# Reshaping a minibinder against a Rhodobacterales toxin

The starting design is a 90-residue helical minibinder, and its target is a toxin from Rhodobacterales.

Target sequence: MPEIKFTNAARRDLKSIFTYSTRKWGQQQAKRYADQLFVHVEKIASDAVFSKNIPSTPRDLRQSSVGRHLIIFEQTDGQILIVRVLHEAMDITRHIGQSD

Starting design: EEEGKVYDGDTAIYEKADLFEDPVYQAEFIRNFVKRILKRLKETKSPEEKERIKRRLRRARRYLERQYEKTKGKNEKAAKILKEAKELLD

This is the structural model for those sequences.
């Protein structure tokens, strides 16, 4: 099973999701959603969920849907890198092209 | 934030755990995380992967020890959950 890593941008995305979820639904629901997101990341790493390529990107980025979000990731030798966690309504190309 | 910097996946877990204001939900979140690591350890056949997982468990033990000491005497329900999670690592 590959190692799981996060970019700084993905880390900030997760913090924003947790803060928003807490404000809207309270900490119990935010905990459940955070658990759901992290479980899904592990399923990506074990190749246990559907994912697909993101066309028109400069590299082999993949996406996988969970809840109201898309996990944007890259798989390399022995590693899954979570690049972004974007709301399903976002324009993927716009938000990926601006990340560092 | 700095370009190209990556973080191991467990750092993201501890960051979220630290955002909880209710220590019961924090304790439950970390216990769930520990259980997932232990499940992975049981399923893994590779010696190199097992050693990486054992390093993750040592970090989790240190985190649980700190949080248990902060929590005992203040919130006994949360402290009980943290103690349960620590005992899973024994």
């Amino acid at each position: 099973m590959p190692e799981i890593k996060f970019t700084n941008a993905a880390r900030r995305d997760l913090k924003s999701i947790f803060t928003y979820s807490t404000r809207k639904w309270g900490q119990q629901q935010a905990k459940r959603y955070a658990d759901q997101l992290f479980v899904h990341v592990e399923k990506i790493a074990s190749d246990a969920v559907f994912s697909k390529n993101i066309p028109s990107t400069p590299r082999d980025l993949r996406q996988s849907s969970v809840g109201r979000h898309l996990i944007i990731f890259e798989q390399t030798d022995g590693q899954i890198l979570i690049v972004r966690v974007l709301h399903e309504a976002m324009d993927i190309t716009r938000h990926i092209g601006q990340s560092d | 934030e700095e370009e190209g910097k990556v973080y191991d996946g467990d750092t993201a877990i501890y960051e979220k755990a630290d955002l909880f204001e209710d220590p019961v939900y924090q304790a439950e979140f970390i216990r769930n995380f520990v259980k997932r690591i232990l499940k992975r350890l049981k399923e893994t056949k590779s010696p190199e992967e097992k050693e990486r997982i054992k390093r993750r468990l040592r970090r989790a033990r240190r985190y649980l020890e700190r949080q248990y000491e902060k929590t005992k005497g203040k919130n006994e329900k949360a402290a009980k959950i943290l103690k349960e999670a620590k005992e899973l690592l024994d």

The binder's opening loop pairs backbone to backbone with a target strand at F6. Its first two helices lie against target helices carrying F18 and F38, the loop between them reaches target Q27, and its third helix meets the target's N-terminus.

All structures and effects on binding here come from computation, not experiment. Each round makes replacements in the working design, the best one so far.

## Round 1: F20W, E21L, R52Y

Judged against the working design, these replacements confer much weaker predicted binding. Binder F20 originally rests on target F18, Q27 and K31, while R52 forms a salt bridge with target E3. Tryptophan may be too bulky, and tyrosine gives up the charge, but no reliable pose emerges to check either idea.

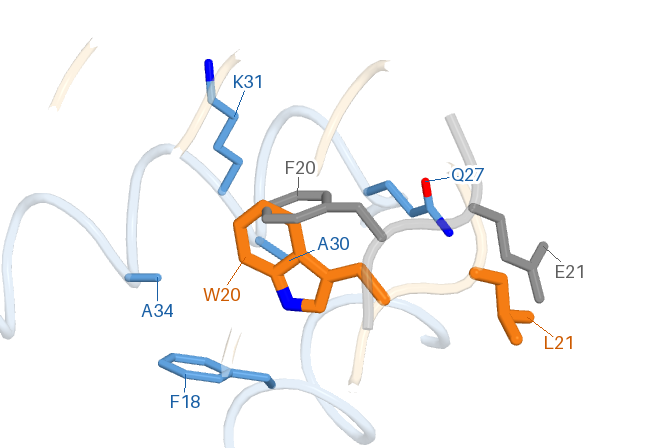
F20W and E21L near target F18, Q27 and K31, with old side chains gray, new ones orange and target residues blue. Dashes in these pictures mark polar contacts in a single prediction; the text follows the consensus of the predictions, so the two can differ.

## Round 2: E3A, Y7W, E28Q

This variant is predicted to engage the target far less strongly. Binder Y7 hydrogen-bonds to target R11, and tryptophan lacks its hydroxyl. Binder E28 lies against target K31, where glutamine removes a complementary charge. The new contacts are uncertain.

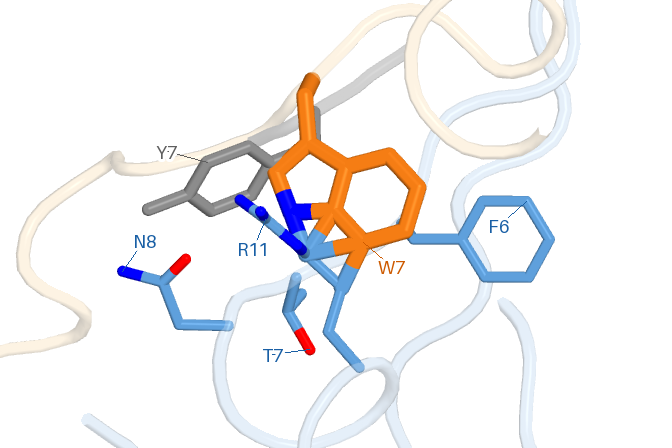
Y7W beside target F6, N8 and R11.

## Round 3: A12P, L19Y

The computed effect on binding is severely detrimental, with no dependable placement. Binder A12 nestles against target F6 and F38, and proline could distort the helix there. Tyrosine may also crowd target K15 and F18, where L19 sits.

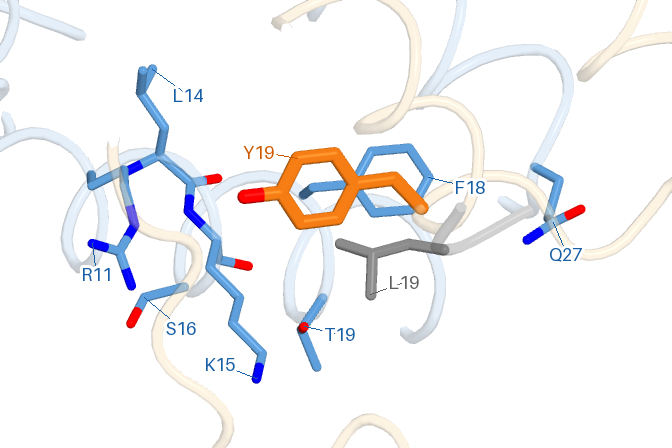
L19Y near target K15 and F18, laid onto the earlier pose.

## Round 4: K5Y, I13T, E49R

If these replacements are applied, binding is expected to drop sharply. Binder K5 only grazes the target, but I13 covers target F38 and E49 hydrogen-bonds to the backbone of target M1. Polar threonine and the charge reversal are both suspects, though the complex is too uncertain to say.

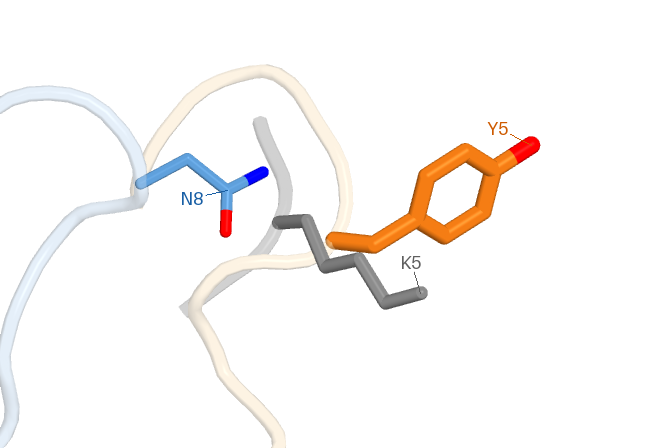
K5Y beside target N8.

## Round 5: E21D, R36Q

Predicted affinity after this pair stands far below that of the working design. Binder R36 forms salt bridges with target D35 and E42, which neutral glutamine cannot do. That loss could explain why the variant finds no convincing pose, although E21D may contribute.

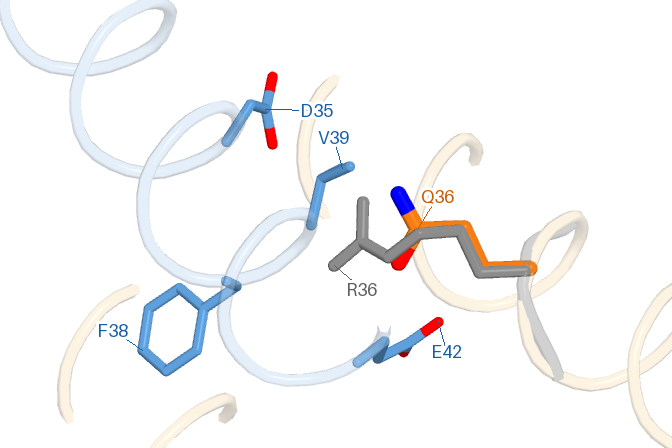
R36Q near target D35 and E42, laid onto the earlier pose.

## Round 6: G4R, Y25D

Against the working design, these two confer greatly diminished binding in the model, and the pose is unresolved. Binder G4 has no lasting contact, whereas Y25 spreads across target Q27, Q28 and K31. A short, charged aspartate probably cannot cover that surface.

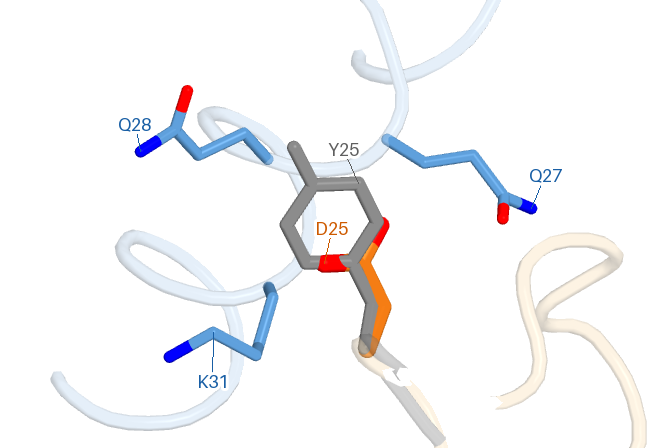
Y25D near target Q27, Q28 and K31, laid onto the earlier pose.

## Round 7: D8L, E21Y

The variant is modelled to hold the target much more weakly, with no trustworthy pose. Binder D8 merely brushes the target strand, and E21 bonds to target Q27 through its backbone, which tyrosine could also do. These contacts leave the drop unexplained.

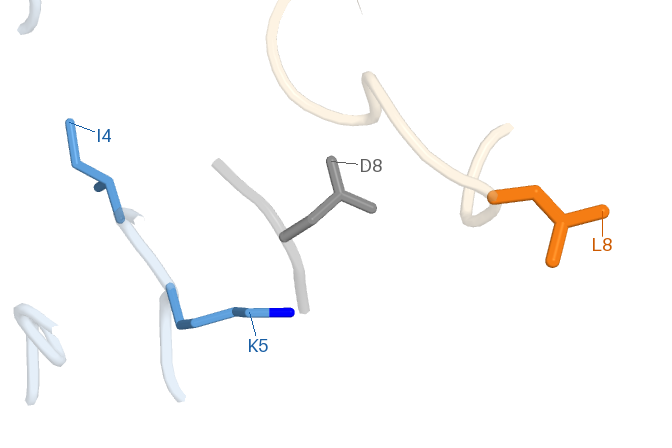
D8L near target I4 and K5, laid onto the earlier pose.

## Round 8: E1K, E2P, F29R

The predicted effect on binding is strongly unfavorable. Binder E1 and E2 are peripheral, but F29 lies against target K31, A34, D35 and F38. Burying arginine in that ring's place seems costly, although no settled pose confirms it.

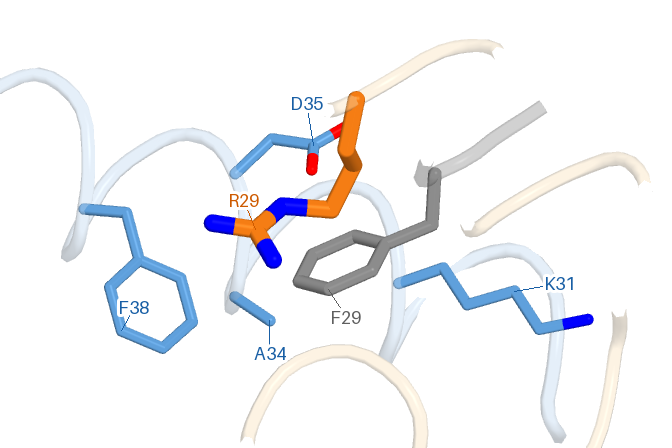
F29R among target K31, A34, D35 and F38.

## Round 9: L19M, E28Y

With these replacements, computed binding falls steeply and the placement becomes unclear. Methionine is still hydrophobic, but may fit target K15 and F18 less neatly than binder L19 does. E28Y also removes the acid next to target K31.

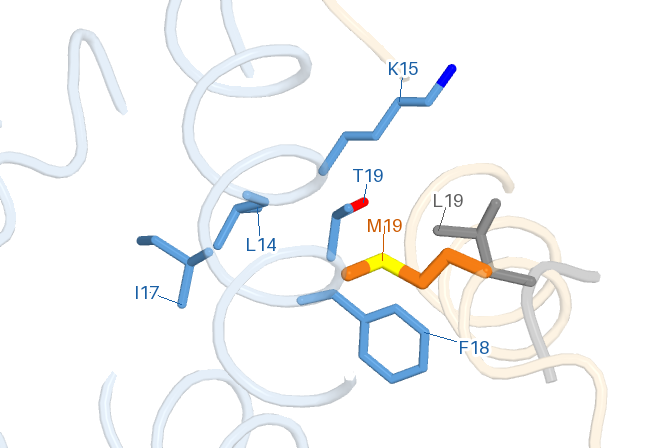
L19M near target K15 and F18, laid onto the earlier pose.

## Round 10: E15L, Y25E, E49H

Expected affinity ends up far beneath the working design's. Leucine cannot keep binder E15's salt bridge to target R11, position 25 loses its ring, and E49's bond to target M1 is at risk. Without a credible pose, their shares cannot be separated.

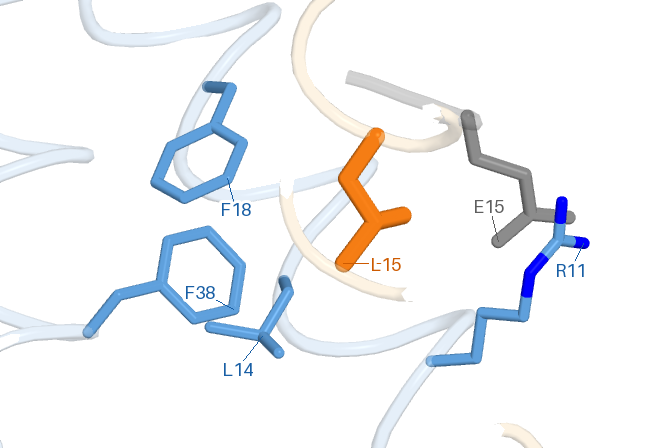
E15L near target R11 and L14.

## Round 11: E21R, Y25A

Compared with the working design, this pair confers much poorer predicted binding. Binder R21 keeps the backbone bond to target Q27, but A25 hardly reaches target Q27, Q28 and K31, suggesting that lost coverage matters. Binder Y7 also loses its bond to target R11, and F29 its packing on target D35.

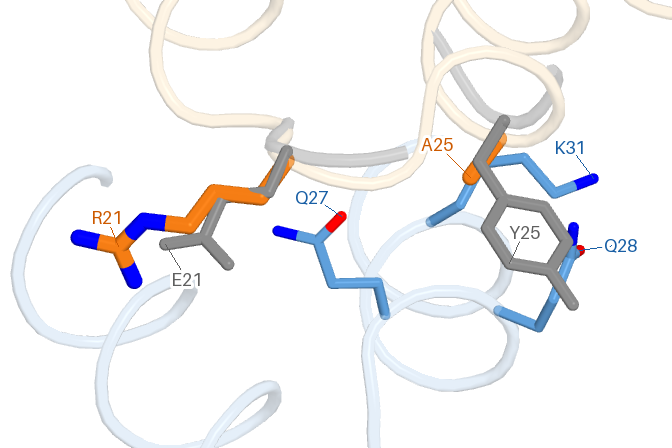
Y25A and E21R beside target Q27, Q28 and K31.

## Round 12: F20W, E21M, D22K

This variant engages the target far more weakly in the prediction, and no clear pose forms. All three sit in the binder loop that meets target Q27, with E21 and D22 bonding through backbone. Tryptophan may again crowd the site, but its effect is not isolated.

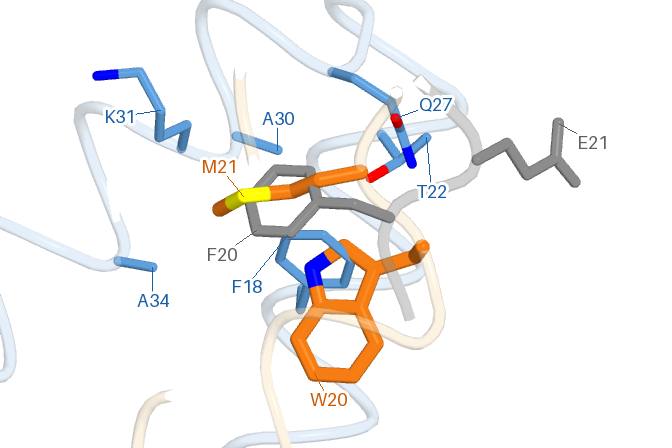
F20W and E21M near target F18, Q27 and K31, laid onto the earlier pose.

## Round 13: G9I, E21T, V34A

The modelled effect on binding is highly favorable, and this becomes the working design. Binder G9 offers only a backbone bond to target I4. Isoleucine keeps that bond and packs against target I4, F6, F38 and E42, apparently filling a largely hydrophobic hollow.

Binder T21 retains the backbone bond to target Q27 and adds another hydrogen bond to it, while position 34 stays out of steady contact. Elsewhere, binder V6 gains packing on target K5, and binder E28 and R52 lose some. No single replacement can take the credit.

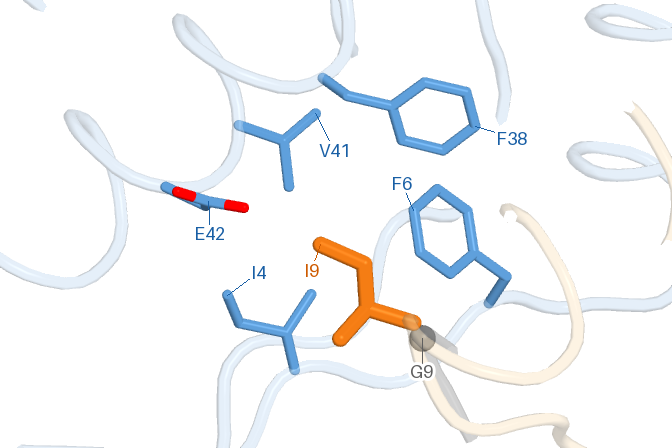
G9I among target I4, F6, F38 and E42.

## Round 14: L19K, F20Q, R40Y

If these go into the new working design, predicted binding goes down a long way. Binder K19 puts a positive charge near target K15, and Q20 gives up the packing on target F18 and K31. Binder T21 also loses its backbone bond to target Q27. Binder Y40 stays on target M1 and adds a hydrogen bond to E42, which seemingly cannot compensate.

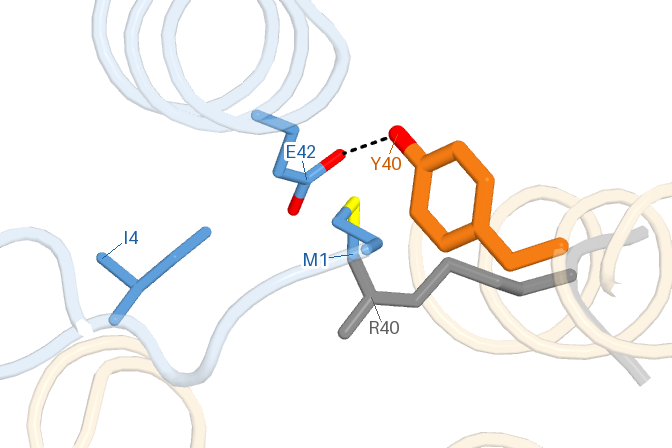
R40Y beside target M1, I4 and E42.

## Round 15: I13A, K16I

Computed affinity stands clearly above that of the working design, and both replacements carry forward. Binder I16 keeps lysine's contacts with target L14, K15 and F38 and adds F18. An uncharged, branched side chain plausibly suits this greasy patch better. Binder A13 still touches target F38, so bulk there seems dispensable. The gain comes despite binder R36 losing its salt bridge to target D35, and I9 its contact with target E42.

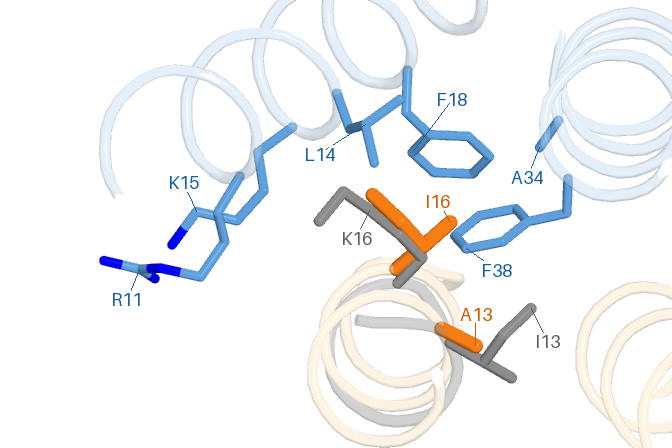
K16I and I13A near target L14, K15, F18 and F38.

## Round 16: F20I, D22N, Y25L

Judged against the working design, these confer about the same predicted binding, so they are not kept. Binder I20 stays on target F18 and L25 on target Q27 and Q28, though both lose target K31. Binder N22 preserves the backbone bond to target Q27, and L19 gains one. Sizeable hydrophobic side chains seem able to stand in for both rings.

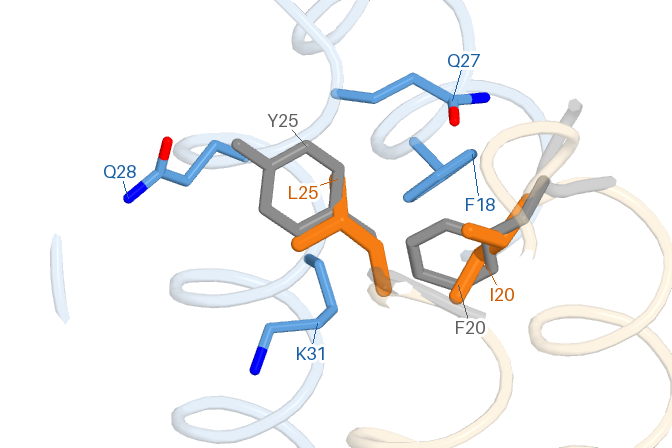
Y25L and F20I near target F18, Q27, Q28 and K31.

## The final design

The best design overall comes from round 15 and carries G9I, I13A, K16I, E21T and V34A. Its interface is confidently modelled, and its predicted binding is far better than at the start.

Final sequence: EEEGKVYDIDTAAYEIADLFTDPVYQAEFIRNFAKRILKRLKETKSPEEKERIKRRLRRARRYLERQYEKTKGKNEKAAKILKEAKELLD

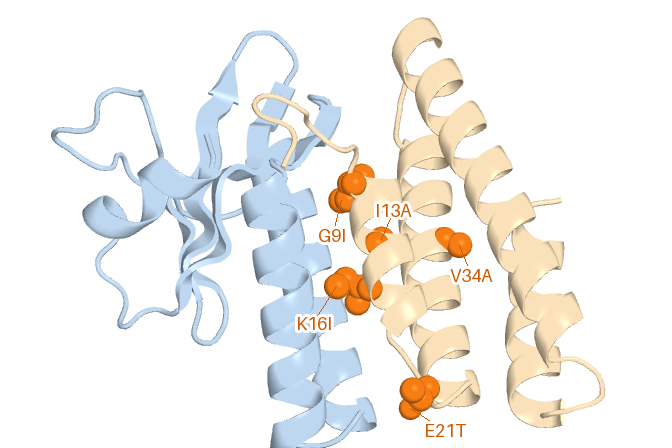
The final complex, with the target pale blue, the binder pale orange and the changed side chains as orange spheres.

## What this target wants

The predictions favor hydrophobic coverage of target I4, F6, L14, F18 and F38. On the binder, that means isoleucine at 9 and 16, alanine at 12 and 13, leucine at 19 and phenylalanine at 29. Positions 20 and 25 appear to need substantial nonpolar surface, whether aromatic or aliphatic.

Around that core, the favored design keeps backbone pairing at binder positions 7 and 9, and hydrogen bonds from T21 and D22 to target Q27. It also matches charges: binder E15 with target R11, E28 with target K31, R36 with target E42, and R52 with target E3.

The models suggest avoiding proline at 12, lysine at 19, tryptophan or glutamine at 20, alanine or acids at 25, and arginine at 29. Each was tried alongside other replacements, so these cautions remain inferences.